Single-residue changes in a minibinder designed against a peptidylprolyl isomerase

The target was a peptidylprolyl isomerase from Cyanophyceae.

Target sequence: MVNKSGTSVTNDEIVSFLKEQLQYKEFCQKILSQRAIHRAVQEREITVTSDEIQAEADRQRLVRRLEKASDTLAWLTDQRISPDDWEAGIQQGILAKKLAETLFASEVEKYFAQNRLDYEQVLLYQIIVPYERLARELFYQIEEEEISFYHAAHLYDIEKKRRELCGYEGQLNRRHLKADIAALVFGATPGEIIGPHQTDLGYHLFKVEEFIPAELTEEYSQKIIQKLFKEWLVSEVNYLLHNASSL

Starting minibinder sequence: SVEEDMKAFFNTLLPEIDELLKENTPDEVLRKMAKKYSPKMNLEEKKEFFKLLGGYLYGIDDF

Co-folded model of the target and the binder:
Amino acid sequence: MVNKSGTSVTNDEIVSFLKEQLQYKEFCQKILSQRAIHRAVQEREITVTSDEIQAEADRQRLVRRLEKASDTLAWLTDQRISPDDWEAGIQQGILAKKLAETLFASEVEKYFAQNRLDYEQVLLYQIIVPYERLARELFYQIEEEEISFYHAAHLYDIEKKRRELCGYEGQLNRRHLKADIAALVFGATPGEIIGPHQTDLGYHLFKVEEFIPAELTEEYSQKIIQKLFKEWLVSEVNYLLHNASSL
Amino acid sequence: SVEEDMKAFFNTLLPEIDELLKENTPDEVLRKMAKKYSPKMNLEEKKEFFKLLGGYLYGIDDF
């Protein structure tokens, strides 16, 4: 006795569910992105070899600890996909990566140079206290060397974890600081005590240990390529949507 | 545990810290030790390291 209606899901049911969850547009845009990639890949004669597909398949098996062929087949069955579906996804991923590198690898150094400020870092310490008078008193005492900045952070910061770190924040990216704080911190001289500066957390004192110059790493290179590729895809999809009134 | 491992590691650093204190202020020692060692640590190790370092340099043992 088999209850197919209780566990069987049709394609129309999936589409209806996506519409009900307000996810239908998102998946349509993903499909249009795949079409844009496919077109650009063919125009540039970008290909993938069976060895590259196999290498990626092996990598995915290793990550998922699929040691035997039967483990892989069981996993594919659980995912409700065929080996051909899995291979097609691998092929699409490799082609997209190759396309992104073909289009934008040569643009990385220019982008990095034009956006150098976003990659600057600072080695930072801070103290946050709840009252302006206390912040100003600490500033004075630290400037007069009556107490060290780090000792004051340990004693007076409002948050236990920051007290335990003696005010240490570590290496912070310029782009991850609020604009007003970034302006104060990156405008300072190392060793200078900055503040008091008010936020909704309280009154801040900052101390810069050093500025860490922006350096183009392989990690940043790949992030830049992916950023430029995503922007290119948005543009390509928008073009397709404006020209797809009958679709 | 991270706490036990970091305490053992910190104890191996005490000769270096004491030597630095001969010519440097506690603040200078904190900055030098943090710069040298903290990049090698994950977040939980950093928290324990600064607790031990701050406690040793400033004479504050409990939080």

All structures and binding outcomes described here were predicted by computation, and none was measured in an assay.

1. The change p.Gly54Met, in helix 3 of the binder, greatly increased predicted affinity over the starting design. With glycine at this position, the binder could not be placed reliably on the target. The mutant had a defined pose in which Met54 lay against target His151 and Cys166. Glycine has no side chain, so the flexible, nonpolar methionine probably filled a space that had been empty. This mutant became the template, the design on which further changes were made and against which they were judged.

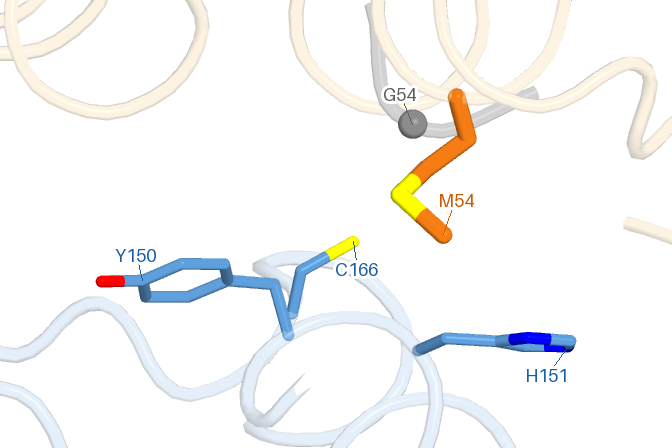
The p.Gly54Met change beside target Tyr150, His151 and Cys166, with the old residue in gray, the new side chain in orange and target residues in blue. In every panel, a dashed line is a polar contact in that particular model; a bond that most other predictions lack is treated as absent in the text.

2. With p.Ala34Met, in helix 2, the binder was predicted to bind far worse. Ala34 had rested against target Tyr168, whereas methionine only grazed target Tyr125. Binder Asp27 and Arg31 lost their hydrogen bonds to target Ser148 and Tyr150, respectively, and binder Leu30 left target Tyr125. New packing by binder Lys47 and Phe50 did not compensate. The longer side chain probably displaced helix 2, and alanine was retained.

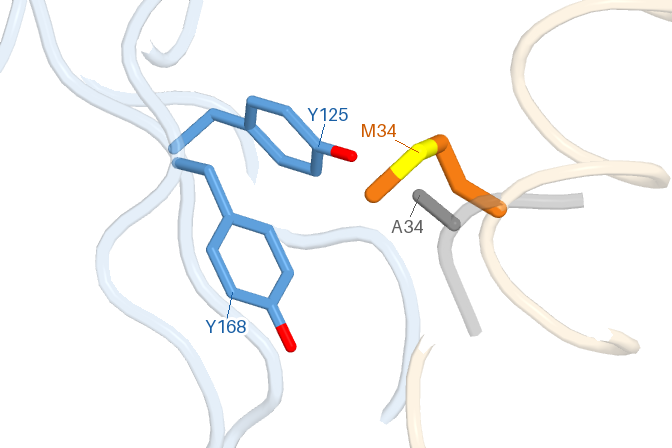
The p.Ala34Met change with target Tyr125 and Tyr168.

3. At the same position, p.Ala34Phe gave a much lower predicted affinity than the template. Where alanine had fitted against target Tyr168, the aromatic ring left the binder without a dependable pose. Since both a flexible and a rigid large side chain fared badly, the likely constraint was a lack of room between helix 2 and the target.

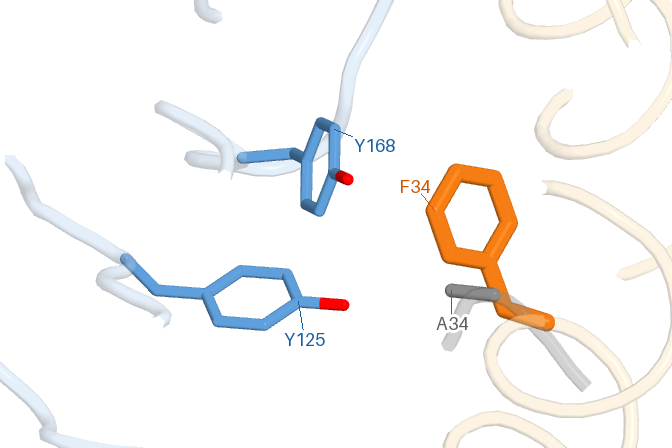
Target Tyr125 and Tyr168 near the p.Ala34Phe change.

4. The helix 2 change p.Arg31His left predicted affinity about the same. Arg31 had contacted target Tyr125, hydrogen-bonded to target Tyr150 and formed a salt bridge with target Glu209, although it lay near the like charge of target Lys207. Histidine instead touched target Leu123, Glu209 and Glu210, with a hydrogen bond to the last. Binder Lys35 and Met54 gained packing, while binder Asp27 lost its hydrogen bond and Ala34 its contact with target Tyr168. Gains and losses appeared to balance, and the template was kept.

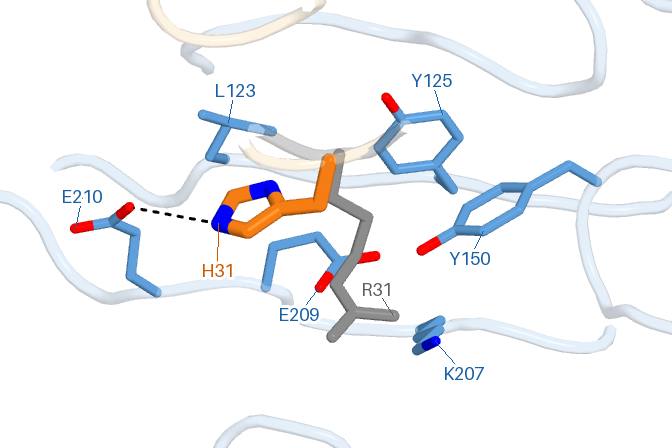
The p.Arg31His change among target Leu123, Tyr125, Tyr150, Lys207, Glu209 and Glu210.

5. Predicted affinity decreased sharply with p.Lys46Glu, a charge reversal in helix 3. Lysine and glutamate alike made only glancing contact with target Leu165 and Tyr168, so the contacts did not explain the result. A longer-range electrostatic effect, on the target or within the binder, was one possibility. Lys46 stayed in the template.

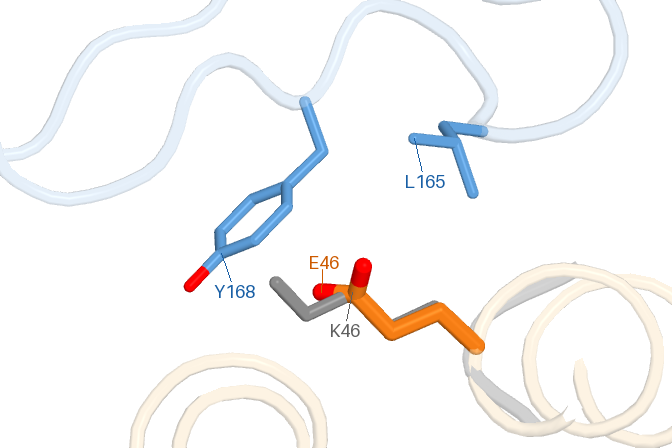
The p.Lys46Glu change with target Leu165 and Tyr168.

6. The mutant carrying p.Phe50Lys, also in helix 3, was predicted to bind much worse. The ring of Phe50 had covered target Leu165, Cys166 and Tyr168, but with lysine no reliable complex emerged. This largely nonpolar patch probably suited a broad ring better than a slender side chain whose charge would be costly to remove from water.

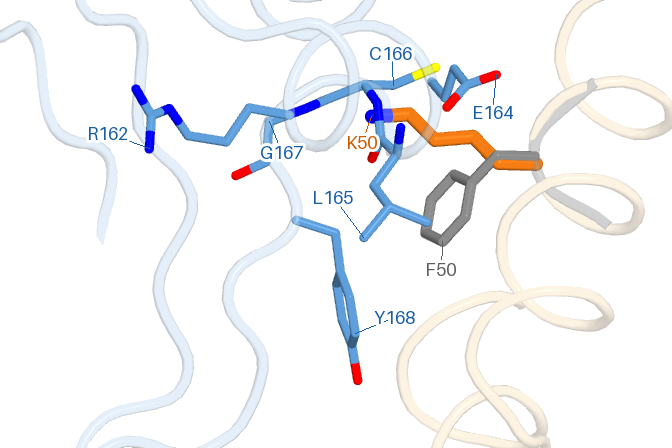
The p.Phe50Lys mutant laid onto the template pose, with target residues including Leu165, Cys166 and Tyr168.

7. In helix 2, p.Asp27Val caused a large decrease in predicted affinity. Asp27 had hydrogen-bonded to target Ser148 and leaned against target Tyr150, whereas the placement of the mutant was uncertain. Valine is nonpolar, branches close to the backbone and is a poor helix former, any of which might have mattered. Loss of the hydrogen bond alone seemed insufficient, because the p.Arg31His mutant had lost it at no net cost.

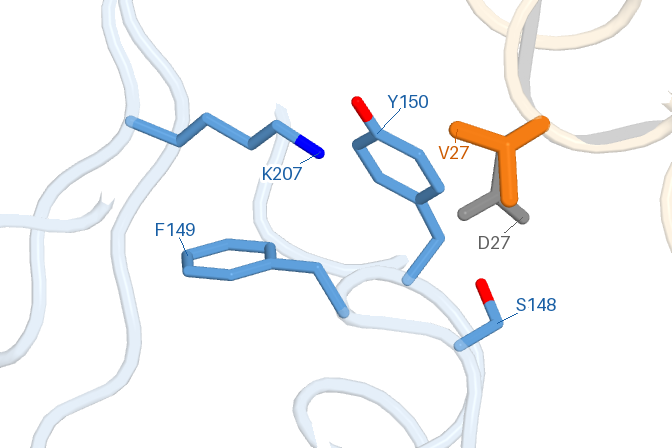
The p.Asp27Val mutant superimposed on the template pose, beside target Ser148, Phe149, Tyr150 and Lys207.

8. Predicted affinity was far lower with p.Asp27Glu, which kept the charge and added one methylene group. The template's arrangement, with aspartate against target Ser148 and Tyr150, gave way to a poorly defined pose. Negative charge was evidently not enough. Together with the valine result, this suggested that the position needed a side chain both short and polar, and aspartate was retained.

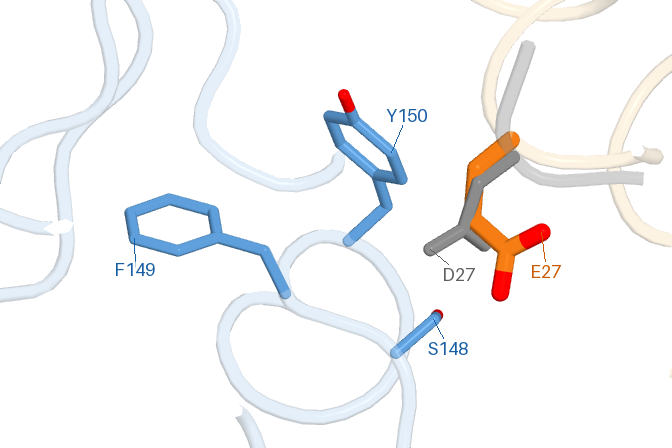
The p.Asp27Glu change with target Ser148, Phe149 and Tyr150.

9. The helix 3 mutant p.Tyr58Phe was predicted to bind about as well as the template. Tyr58 had both packed against target Ser148 and hydrogen-bonded to it. Phenylalanine, lacking the hydroxyl, kept only the packing. The hydrogen bond therefore seemed to contribute little, as is common where water can serve as an alternative partner. The change was not carried forward.

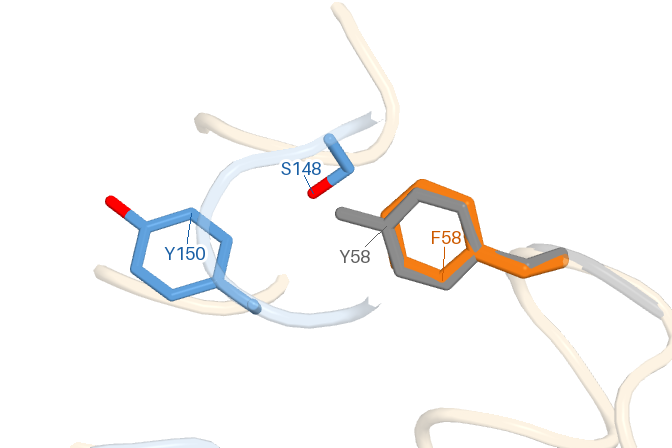
Target Ser148 and Tyr150 beside the p.Tyr58Phe change.

10. Introducing p.Leu30Glu into helix 2 lowered predicted affinity greatly. Leu30 had nestled against the rings of target Tyr125 and Tyr150, and the mutant could not be positioned with confidence. A carboxylate was probably a poor substitute for leucine here, since aromatic faces offer little to stabilize a buried negative charge.

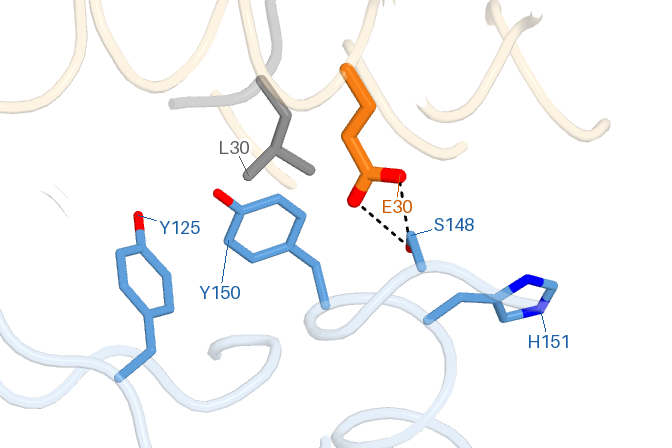
The p.Leu30Glu change with target Tyr125, Ser148, Tyr150 and His151.

11. With p.Met54Arg, in helix 3, the binder was predicted to bind far worse. Methionine had lain against target His151 and Cys166, whereas arginine, like the original glycine, yielded no settled pose. Length alone thus appeared insufficient, and the site seemed to favor an uncharged side chain able to pack closely. Met54 remained in the template.

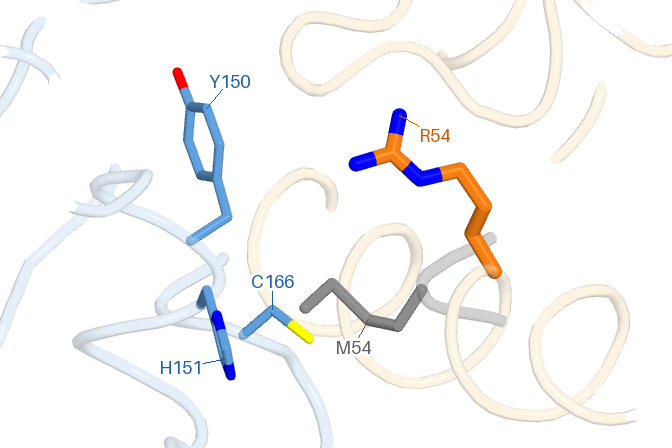
The p.Met54Arg mutant laid onto the template pose, with target Tyr150, His151 and Cys166.

12. A large decrease in predicted affinity followed p.Phe50Ile in helix 3. Phenylalanine had spanned target Leu165, Cys166 and Tyr168, but the isoleucine mutant had no trustworthy placement. Because isoleucine is also nonpolar, hydrophobicity was probably only part of the requirement, with the reach and flat shape of the ring supplying the rest.

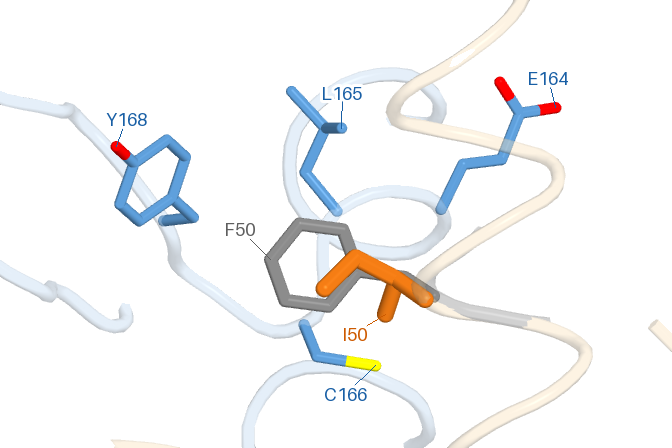
The p.Phe50Ile change with target Glu164, Leu165, Cys166 and Tyr168.

13. The p.Leu43Lys mutant, altered in helix 3, was predicted to bind worse. Leu43 had packed against target Lys161, whose long hydrocarbon stem can accommodate a nonpolar neighbor. The new lysine instead placed a positive charge close to that of the target residue. Repulsion and lost packing were the likely causes, and leucine was kept.

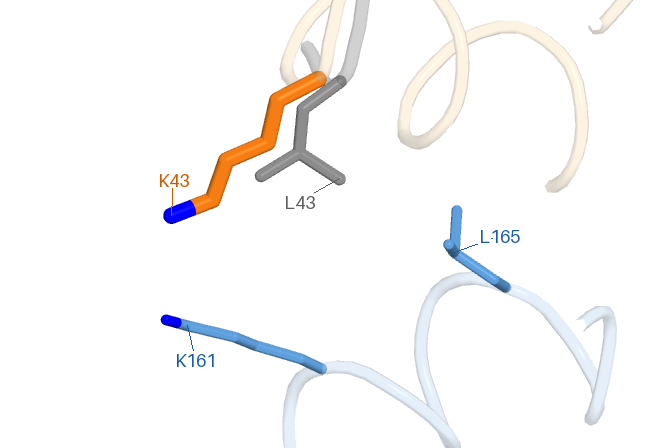
Target Lys161 and Leu165 near the p.Leu43Lys change.

14. Predicted affinity was essentially unchanged by p.Phe63Tyr, in the loop at the binder's C terminus. Phe63 had touched target His154 and Cys166, whereas tyrosine made no lasting contact with the target. Binder Met54 gained contact with target His154, which may have offset the loss, or the terminal ring may simply have contributed little. The template was not replaced.

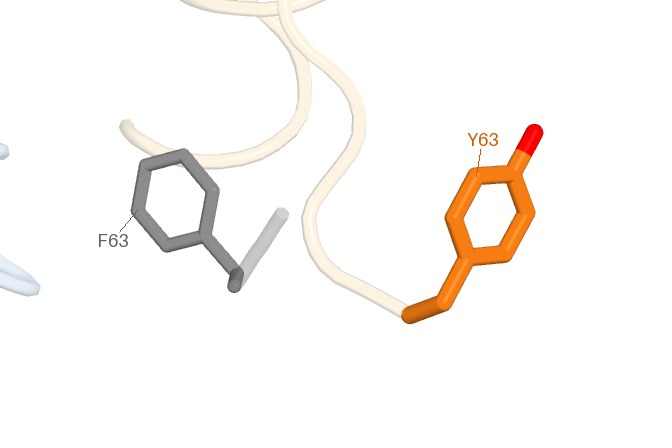
The p.Phe63Tyr change, with the old binder laid onto the new pose and no target residue near enough to be drawn.

15. The helix 2 change p.Arg31Pro increased predicted affinity. Proline preserved arginine's packing against target Tyr125, Tyr150 and Glu209, but not its hydrogen bond or salt bridge. Binder Asp27 also lost its hydrogen bond to target Ser148 and its contact with target Tyr150. Removing the positive charge near target Lys207 may have helped, although histidine had relieved that pairing without a net gain. Proline's compact, rigid ring, often tolerated early in a helix, may therefore have mattered too. This mutant, carrying Pro31 and Met54, became the template.

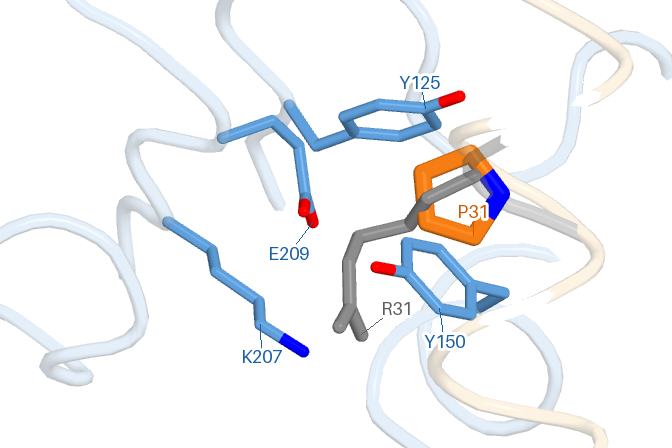
The p.Arg31Pro change with target Tyr125, Tyr150, Lys207 and Glu209.

16. Made on the Pro31 template, p.Phe50Ile gave a lower predicted affinity. This time isoleucine reached the same target residues as phenylalanine, namely Leu165, Cys166 and Tyr168. Binder Asp27 gained a backbone hydrogen bond to target Tyr150, and binder Lys47 gained packing against target Leu165. The contacts alone did not explain the decrease, though the smaller side chain plausibly covered the patch less fully. The penalty was milder than before, suggesting a more tolerant template, but Phe50 was retained.

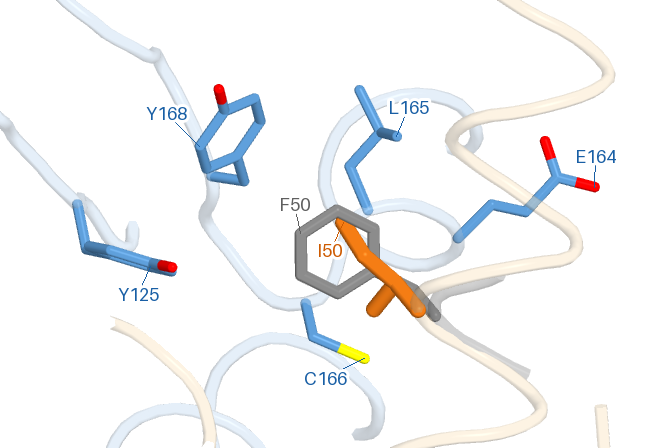
The p.Phe50Ile change with target Tyr125, Glu164, Leu165, Cys166 and Tyr168.

17. In the terminal loop, p.Phe63Trp made no appreciable difference to predicted affinity. Tryptophan lay against target His154, Glu164 and Cys166, just as phenylalanine did in this template. The larger ring found no new partner, and the position appeared indifferent to which aromatic residue it held. The change was not adopted.

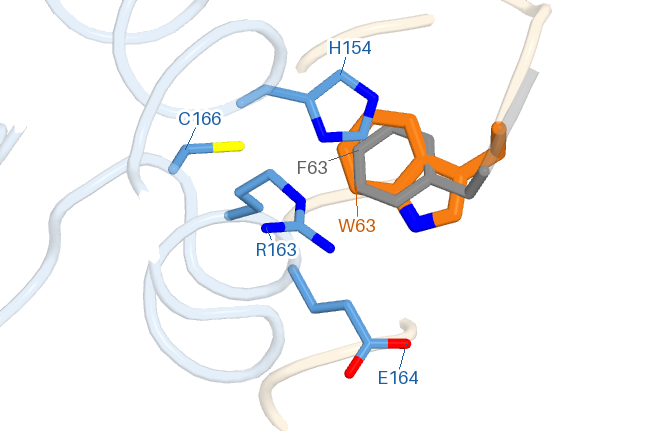
Target His154, Arg163, Glu164 and Cys166 around the p.Phe63Trp change.

18. The mutant with p.Lys35Glu, a charge reversal in helix 2, was predicted to bind much worse. Lys35 had rested on target Leu123 and formed a salt bridge with target Glu210. Glutamate paired with target Lys207 instead, and binder Ala34 and Ser38 both lost contact with target Tyr168. The reversed charge probably shifted the helix, at a cost that the new salt bridge could not repay. Lysine was kept.

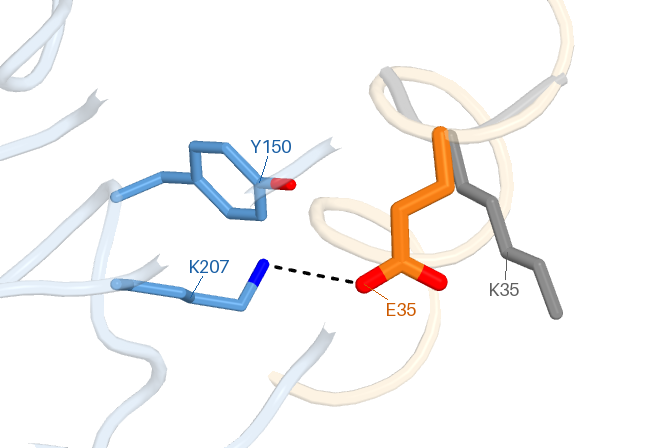
The p.Lys35Glu change with target Tyr150 and Lys207, the old binder laid onto the new pose.

The best design overall was mutant 15, which combined p.Gly54Met with p.Arg31Pro. It was predicted to bind far better than the starting design, and its interface was modelled with confidence.

Final sequence: SVEEDMKAFFNTLLPEIDELLKENTPDEVLPKMAKKYSPKMNLEEKKEFFKLLMGYLYGIDDF

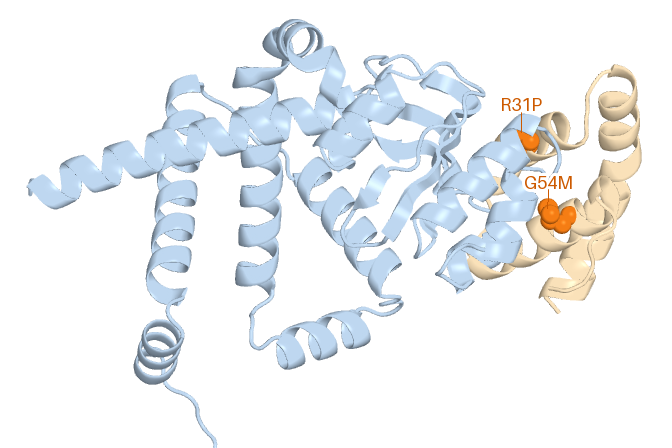
The whole final complex, with the target in pale blue, the binder in pale orange and the side chains that differ from the start as orange spheres.

Taken together, the predictions favored a binder that presented well-fitted nonpolar side chains from helices 2 and 3. On helix 3, they favored an aromatic ring at position 50 over target Leu165, Cys166 and Tyr168, methionine at 54 against target His151 and Cys166, and leucine at 43 beside target Lys161. On helix 2, they favored leucine at 30 and proline at 31 against target Tyr125 and Tyr150, with a residue as small as alanine at 34 facing target Tyr168. Around this core, the preferred binder residues were the short Asp27 near target Ser148, Lys35 paired with target Glu210, and lysine rather than glutamate at 46.

The predictions argued against charged side chains at binder positions 30, 50 and 54, an empty space at 54, isoleucine in place of the ring at 50, and bulk at 34. They also disfavored valine or glutamate at 27, a positive charge at 43 and a negative charge at 35 or 46. Binder positions 58 and 63 accepted the aromatic exchanges tried. On this surface, close packing and compatible charges appeared to matter more for predicted affinity than the preservation of any single hydrogen bond.